The starting design is an antibody Fv set against a largely helical surface of a DUF4351 domain-containing protein from a Poribacteria bacterium.

Target: MRESKFYQRQMEKAARETTLKNTLTVLNRKFPAEAVNALTSEMQNIDDLQRLEQLLIAAAEARNLDTFTQMLHESEPVGRQQAAN

Starting design: VH: DVQLQESGPSLVKPSQTLSLTCSVTGDSITRNSWSWIRKFPGNRLEYMGYVNYRGRIRYNPSLKSRISITRDTSKNQYYLDLNSVTTEDTATYYCANNGIGYWGQGTLVTVSA VL: DIVLTQSPATLSVTPGNSVSLSCRASQSVSKLLHWYQQKSHESPRLLIKYTTVRVSGIPSRFRGRGRGTRFRLSINSVETEDFGMYFCQQTYRFPYTFGGGTKLEIK

The two are predicted to dock like this:
């Protein structure tokens, strides 16, 4: 009936890897590679696909890398945010 | 080119609200993140908070609930309100692009009776 | 909060010589460390972002290096226009924080 747990893990892993790759591709096309490389290790530690997808959108929308960096730190799961509002 | 200009009173009495305006020219404030930073006598810098390009706000916890940052996209301005000031809030106040970008000229605000 | 400690507090140099300024973080800030110059009666001027990336218009004599907790700003062949205050800033963890500064002055 299902070896679906193994398949689901492989699908999720592939989706995360692809979303991360696409995010880095967008950032590297828009911003200096040396600056983008400063963020790569932090982004590689993200295991939440929805968060990675939101970061891909932020990479496309950001006018500069500093704006993306703020979004990277703001995209943490609900309950970890320290800001009012 | 983007320019930032602080405006507001240079003297505020203790317990009052310090209110400043940052006027931005050369770009829309909806396309960037915008910060308030202050420099105390003795050259200590403090990052106060920001509003991001989507309008989300973060405040330095050191300011607790005394700080408010808002924006008016139709005027291309953003604002700082700091409530219940004391002489320890005497500082030069800067607005800045992204919090690590370019800064305005700064405005000295003295809190004194 | 992440504390940034700059040393030395004051650095005296004869123009033409080279200097290196230190910034140490109380915990890792990865490469999210930036350098500013502030001359008397001016606002801070961003020199270098993300440890090594010079801002457009900044002379190549300014170079940054480091990662994690230890960072340096080098100024090769200091010119008279370089004297003033230098600050490091981290943007790895909110609230963002600044170092206490290094004053670069003529010897």
């Amino acid at each position: 009936m299902r070896e679906s747990k193994f398949y689901q893990r492989q699908m999720e892993k592939a989706a995360r890897e692809t979303t991360l790759k696409n995010t880095l591709t967008v950032l590297n096309r828009k911003f200096p590679a040396e600056a983008v490389n400063a963020l790569t290790s932090e982004m590689q530690n993200i295991d939440d696909l929805q968060r990675l997808e939101q970061l891909l959108i932020a990479a496309a929308e950001a006018r500069n890398l500093d704006t993306f960096t703020q979004m990277l730190h703001e995209s943490e799961p609900v309950g970890r945010q320290q800001a009012a509002n | 080119d983007v320019q930032l200009q602080e405006s507001g009173p240079s003297l505020v009495k203790p317990s009052q609200t310090l209110s400043l305006t940052c006027s931005v020219t050369g770009d829309s404030i909806t396309r960037n993140s915008w910060s308030w930073i202050r420099k105390f006598p003795g050259n200590r810098l403090e990052y106060m908070g920001y509003v991001n390009y989507r309008g989300r706000i973060r405040y330095n916890p050191s300011l607790k609930s005394r700080i408010s940052i808002t924006r008016d996209t139709s005027k291309n301005q953003y604002y700082l309100d700091l409530n219940s000031v004391t002489t320890e809030d005497t500082a030069t106040y800067y607005c800045a692009n992204n919090g690590i970008g370019y800064w305005g000229q700064g405005t000295l605000v003295t809190v004194s009776a | 909060d992440i504390v940034l400690t700059q040393s030395p507090a004051t650095l005296s140099v004869t123009p033409g010589n080279s200097v290196s300024l230190s910034c140490r973080a109380s915990q890792s800030v990865s490469k999210l460390l930036h350098w500013y110059q502030q001359k008397s009666h001016e606002s801070p001027r961003l020199l270098i972002k993300y440890t090594t990336v010079r801002v457009s218009g900044i002379p190549s004599r300014f170079r940054g290096r480091g990662r994690g907790t230890r960072f340096r700003l080098s100024i090769n062949s200091v010119e008279t226009e370089d004297f003033g205050m230098y600050f490091c800033q981290q943007t790895y963890r909110f609230p963002y924080t600044f170092g206490g500064g290094t004053k670069l002055e003529i010897k």

Residues are numbered sequentially along each chain rather than by an antibody scheme, and binder residues are marked VH or VL. All structures and binding outcomes here are computed, and none comes from an assay.

VH lies along the target from Glu61 to Glu74, while VL reaches Glu34, Ala35, Leu39, Glu42, Leu65, Thr69 and His73. The parent sequence is always the best design so far, beginning with this one.

## Mutant 1

VH Asn98 hydrogen-bonds to target Asn64 and Thr67 and rests against Asp66. VH Asp27 grazes Arg63, and VL Thr91 grazes Thr69 and His73. What follows from VH D27W/N98Y with VL T91N?

Result: The predicted effect is strongly negative, and no reliable pose emerges. Tyrosine may crowd the site around VH 98, but any of the three mutations could be responsible.

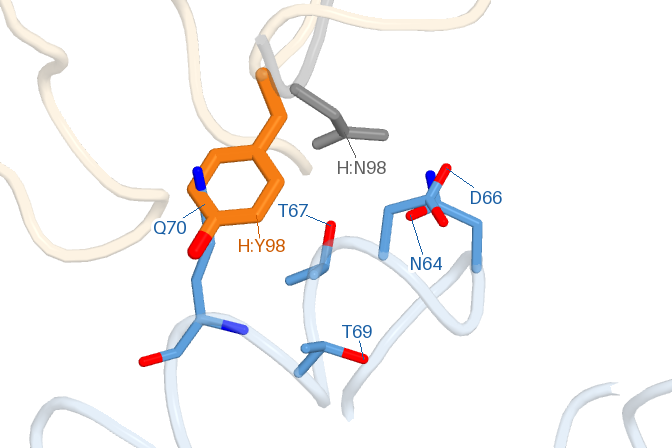
VH N98Y near target Asn64, Asp66, Thr67 and Gln70, with the old side chain gray, the new one orange and target residues blue. Only one of the repeated predictions is pictured each time, with dashes for its possible hydrogen bonds; the text goes by what most predictions agree on, which may be fewer bonds.

## Mutant 2

VH Ile100, in CDR-H3, lies against target Asp66. What does VH I100R do?

Result: The mutant is predicted to bind far more weakly and cannot be placed with confidence. A nearby acid does not guarantee a salt bridge, and this spot probably suits a nonpolar side chain.

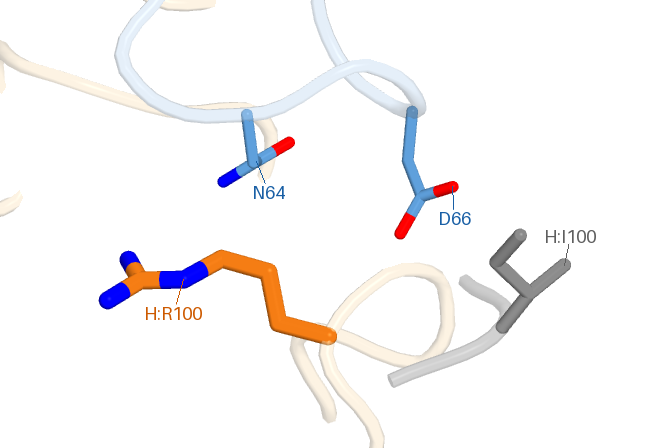
VH I100R beside target Asn64 and Asp66.

## Mutant 3

VL Tyr50, in CDR-L2, rests on target Ala35 and Leu65. How does VL Y50L compare?

Result: It comes out far behind in the prediction, without a dependable pose. Leucine is hydrophobic but lacks the flat ring and hydroxyl, either of which may matter.

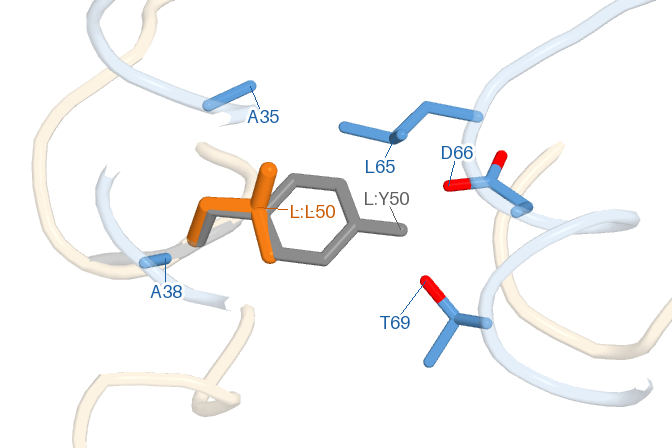
VL Y50L among target Ala35, Ala38, Leu65, Asp66 and Thr69.

## Mutant 4

VH Ser33, in CDR-H1, hydrogen-bonds to target Gln70. What happens with VH S33R?

Result: This mutant is predicted to bind much worse, and its placement is uncertain. A long, charged side chain probably cannot fit where serine does.

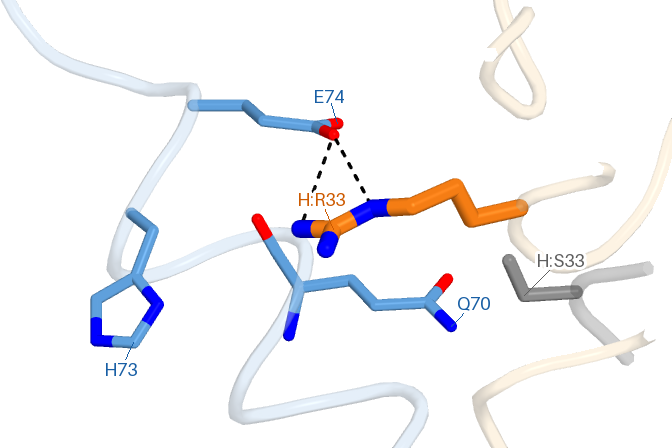
VH S33R near target Gln70, His73 and Glu74.

## Mutant 5

VH Asn32 hydrogen-bonds to target Asn64 and Thr67, VH Ile100 meets Asp66, and VL Thr91 brushes Thr69 and His73. How does VH N32D/I100F with VL T91I fare?

Result: The predicted effect is positive, and this becomes the parent sequence. VH Asp32 keeps the Asn64 bond and lies against Arg63, whose positive charge may favor it. VH Phe100 covers Asp66, VL Ile91 makes only light contact, and VL His34 gains a hydrogen bond to Asp66. No single mutation can take the credit.

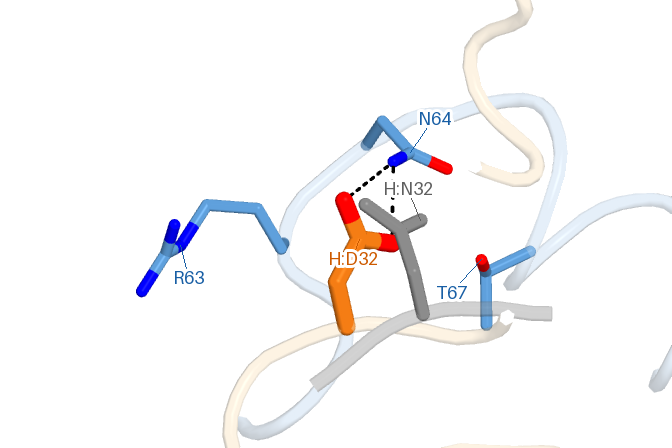
VH N32D with target Arg63, Asn64 and Thr67.

## Mutant 6

VH Tyr53, in CDR-H2, hydrogen-bonds to target Glu61 and contacts Thr67 and Met71. What comes of VH Y53L?

Result: Predicted binding is about the same, so the parent sequence stays. Leucine still touches Glu61 and Thr67, suggesting that the lost hydrogen bond and Met71 contact contribute little.

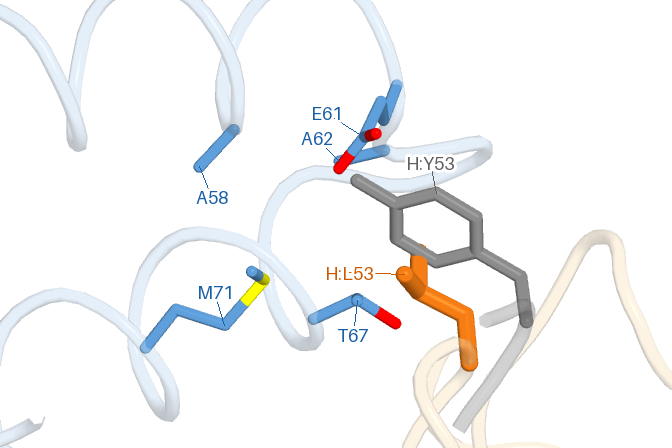
VH Y53L near target Ala58, Glu61, Thr67 and Met71.

## Mutant 7

VH Asp32 meets target Arg63 and Asn64, and VL Leu32 touches Leu39. VL Tyr50 rests on Ala35 and Leu65 and now hydrogen-bonds to Asp66. What about VH D32F with VL L32K/Y50F?

Result: The mutant falls far behind in the prediction, with no trustworthy pose. Both phenylalanines remove hydrogen-bonding groups, and lysine brings charge toward Leu39. Their costs cannot be separated.

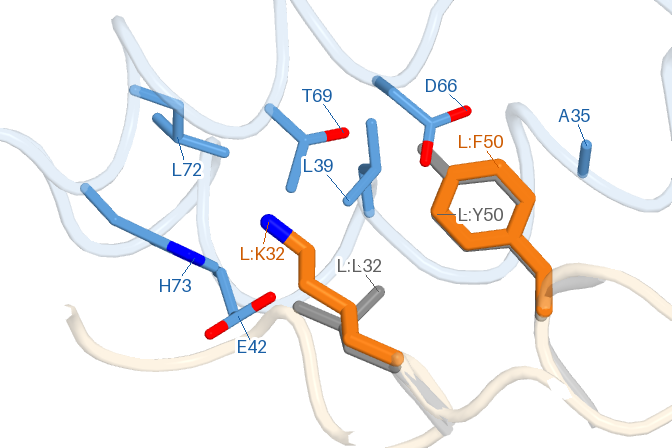
VL L32K/Y50F with target Ala35, Leu39, Glu42, Asp66 and Thr69.

## Mutant 8

VH Asp32 hydrogen-bonds to target Asn64, VL His34 does so to Asp66, and VL Tyr96 leans on Gln70. Where does VH D32Y with VL H34K/Y96F land?

Result: It is predicted to bind far more weakly, and the model finds no convincing arrangement. A ring at VH 32 may be too bulky, though losing the histidine's bond could also matter.

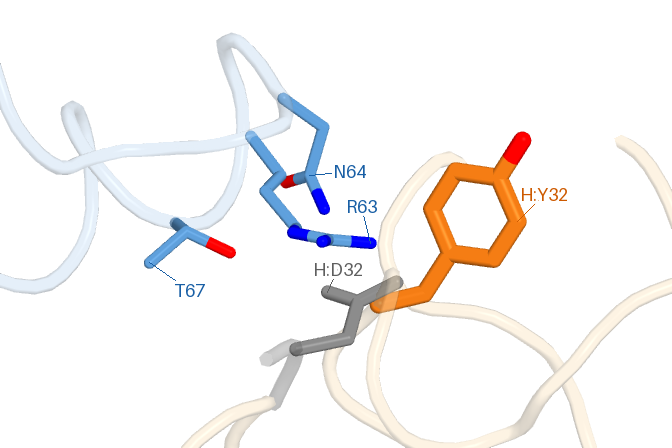
VH D32Y beside target Arg63, Asn64 and Thr67.

## Mutant 9

VL Leu32, in CDR-L1, contacts target Leu39. What is the effect of VL L32Y?

Result: The mutant is predicted to bind more tightly and becomes the parent sequence. Tyrosine spans Leu39, Thr69 and His73 and hydrogen-bonds to Glu42, while VL Tyr50 also gains contact with Leu39. A broad ring with a polar tip seems to suit this mixed surface.

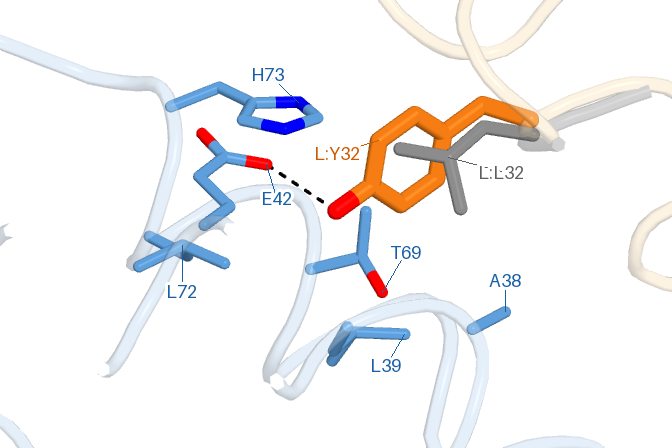
VL L32Y among target Leu39, Glu42, Thr69 and His73.

## Mutant 10

VL Tyr50 now covers target Ala35, Ala38, Leu39 and Leu65, with hydrogen bonds to Asp66, Thr69 and the nearby backbone. VH Arg58 grazes Glu74, and VL Tyr96 grazes Gln70. How does VH R58N with VL Y50N/Y96N do?

Result: The predicted effect is sharply negative, leaving no reliable pose. Losing the well-connected VL Tyr50 is the likeliest cause, given mutant 3, although it is not isolated here.

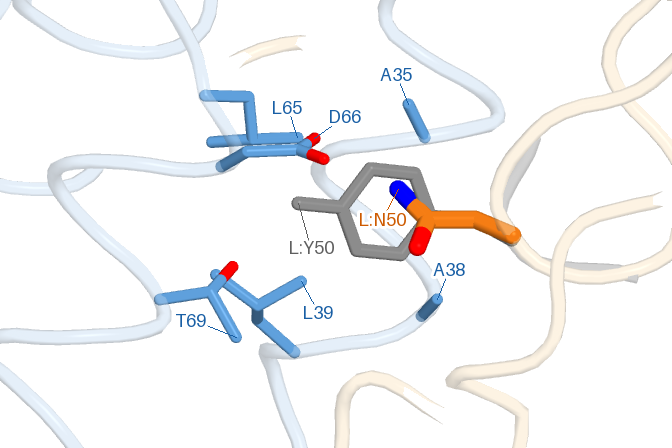
VL Y50N with target Ala35, Ala38, Leu39, Leu65, Asp66 and Thr69.

## Mutant 11

VH Asn98 hydrogen-bonds to target Thr67, and VL Val53 touches Glu34 and Ala35. VL Tyr92 lies against His73 and bonds to it through its own backbone. What does VH N98G with VL V53Y/Y92Q bring?

Result: It comes out ahead in the prediction and is the new parent sequence. VL Tyr53 covers Pro32 and Ala35, and VL Gln92 keeps the backbone bond. VH Gly98 makes little contact, but neighboring VH Gly99 gains a backbone hydrogen bond to Asn64. The loop may settle closer or the new ring may help, but the contributions are entangled.

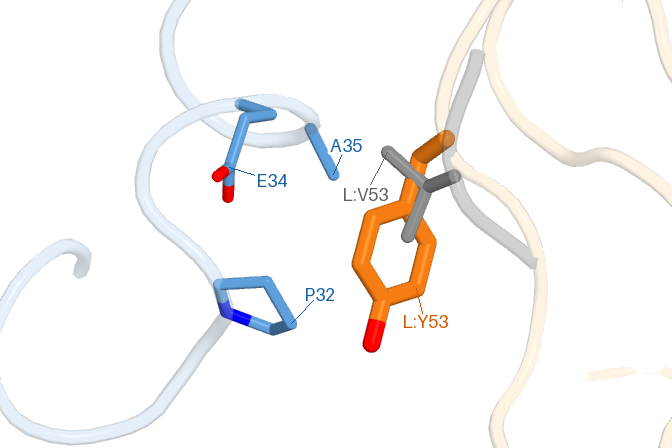
VL V53Y near target Pro32, Glu34 and Ala35.

## Mutant 12

VH Asp32 and the backbone of VH Gly99 both hydrogen-bond to target Asn64, while VH Asn52 skims Gln70, Met71 and Glu74. What follows from VH D32N/N52S/G99P?

Result: The mutant is predicted to bind much worse and has no dependable pose. Proline restricts the backbone and lacks its amide hydrogen, making it a plausible culprit, especially as the starting design accommodates VH Asn32.

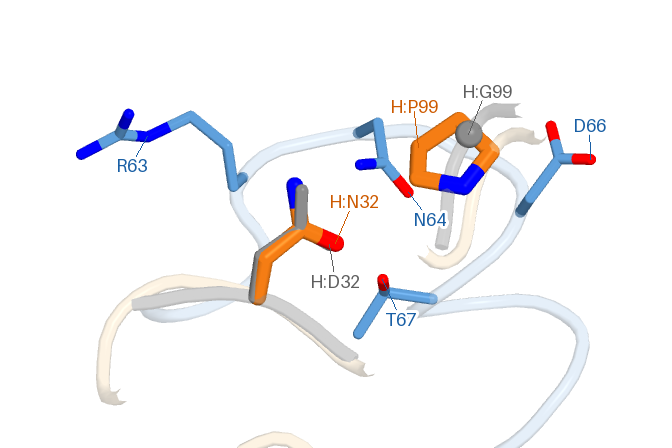
VH D32N/G99P with target Arg63, Asn64, Asp66 and Thr67.

## Mutant 13

VH Ser33 hydrogen-bonds to target Gln70, VH Asn52 lightly touches that same helix, and VH Ile57 grazes Gln82. How does VH S33N/N52S/I57T compare?

Result: The prediction is essentially unchanged, and the parent sequence stands. VH Asn33 keeps the Gln70 bond and adds contact with Thr67, so a modest polar side chain appears to fit. VH Ser52 has no lasting contact, and VH Thr57 stays peripheral.

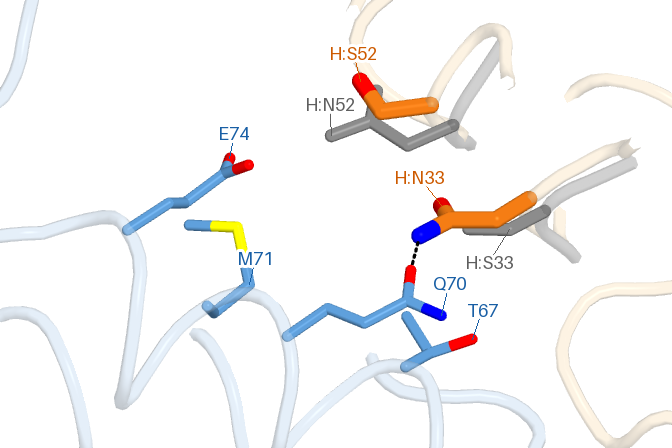
VH S33N/N52S near target Thr67, Gln70, Met71 and Glu74.

## Mutant 14

VL Tyr32 spans target Leu39, Glu42, Thr69 and His73. VL Ser30 has no persistent contact, and VH Asn52 has only faint ones. What happens with VH N52H and VL S30G/Y32P?

Result: This mutant is predicted to bind more weakly and is set aside. VH His52 gains contact with Gln70 and Met71 and bonds to the Thr67 backbone, but VL Pro32 scarcely reaches Leu39 and His73. Proline, with glycine nearby, may also distort CDR-L1.

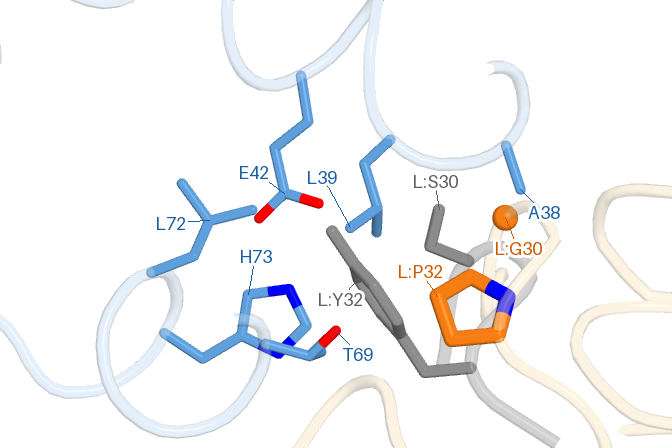
VL S30G/Y32P with target Leu39, Glu42, Thr69 and His73.

## Mutant 15

VH Arg56 forms a salt bridge with target Glu74 and a hydrogen bond with Gln81. VL Tyr32 bonds to Glu42 while covering Leu39, and VL Tyr96 brushes Gln70. What about VH R56S with VL Y32T/Y96L?

Result: It comes out about level in the prediction, so the parent sequence remains. VH Ser56 loses contact and VL Thr32 keeps very little, while VL Leu96 settles against Gln70. The contacts do not explain why these losses cost so little.

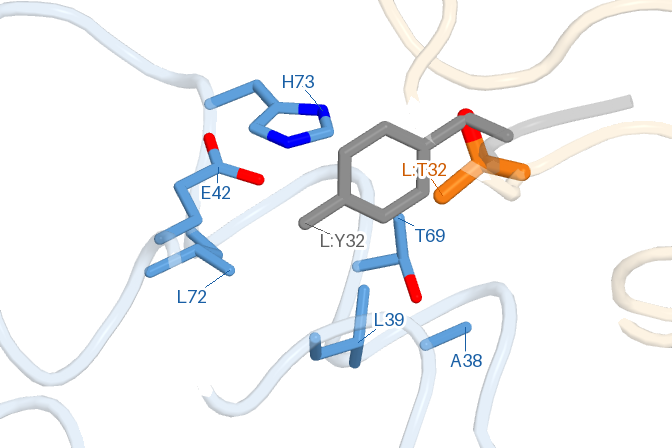
VL Y32T beside target Leu39, Glu42, Thr69 and His73.

## What the target wants

The best design is mutant 11, carrying VH N32D/N98G/I100F and VL L32Y/V53Y/T91I/Y92Q. It is predicted to bind far better than the starting design, with a confidently modelled interface.

Final design: VH: DVQLQESGPSLVKPSQTLSLTCSVTGDSITRDSWSWIRKFPGNRLEYMGYVNYRGRIRYNPSLKSRISITRDTSKNQYYLDLNSVTTEDTATYYCANGGFGYWGQGTLVTVSA VL: DIVLTQSPATLSVTPGNSVSLSCRASQSVSKYLHWYQQKSHESPRLLIKYTTYRVSGIPSRFRGRGRGTRFRLSINSVETEDFGMYFCQQIQRFPYTFGGGTKLEIK

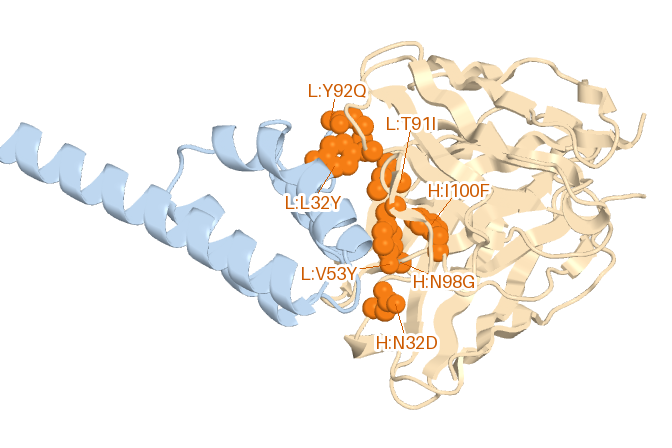
The final complex, with the target pale blue, the binder pale orange and side chains that differ from the start as orange spheres.

The predictions favor an interface centered on target Arg63 to Gln70 and the adjoining Ala35 and Leu39 patch. They favor tyrosine at VL 50, combining nonpolar coverage with hydrogen bonds, and a nonpolar residue at VH 100 against Asp66, which VL His34 and Lys49 also engage. Gln70 suits a small polar partner at VH 33. Tyrosine improves on leucine at VL 32, though it is not indispensable, and VH 53 accepts either.

With support only from combined mutations, the predictions also favor aspartate at VH 32, glycines at VH 98 and 99 near Asn64, and tyrosine at VL 53 over Pro32.

They argue against replacing VL Tyr50 or putting arginine at VH 33 or 100 and, less certainly, against rings at VH 32 or 98 and proline at VH 99 or VL 32.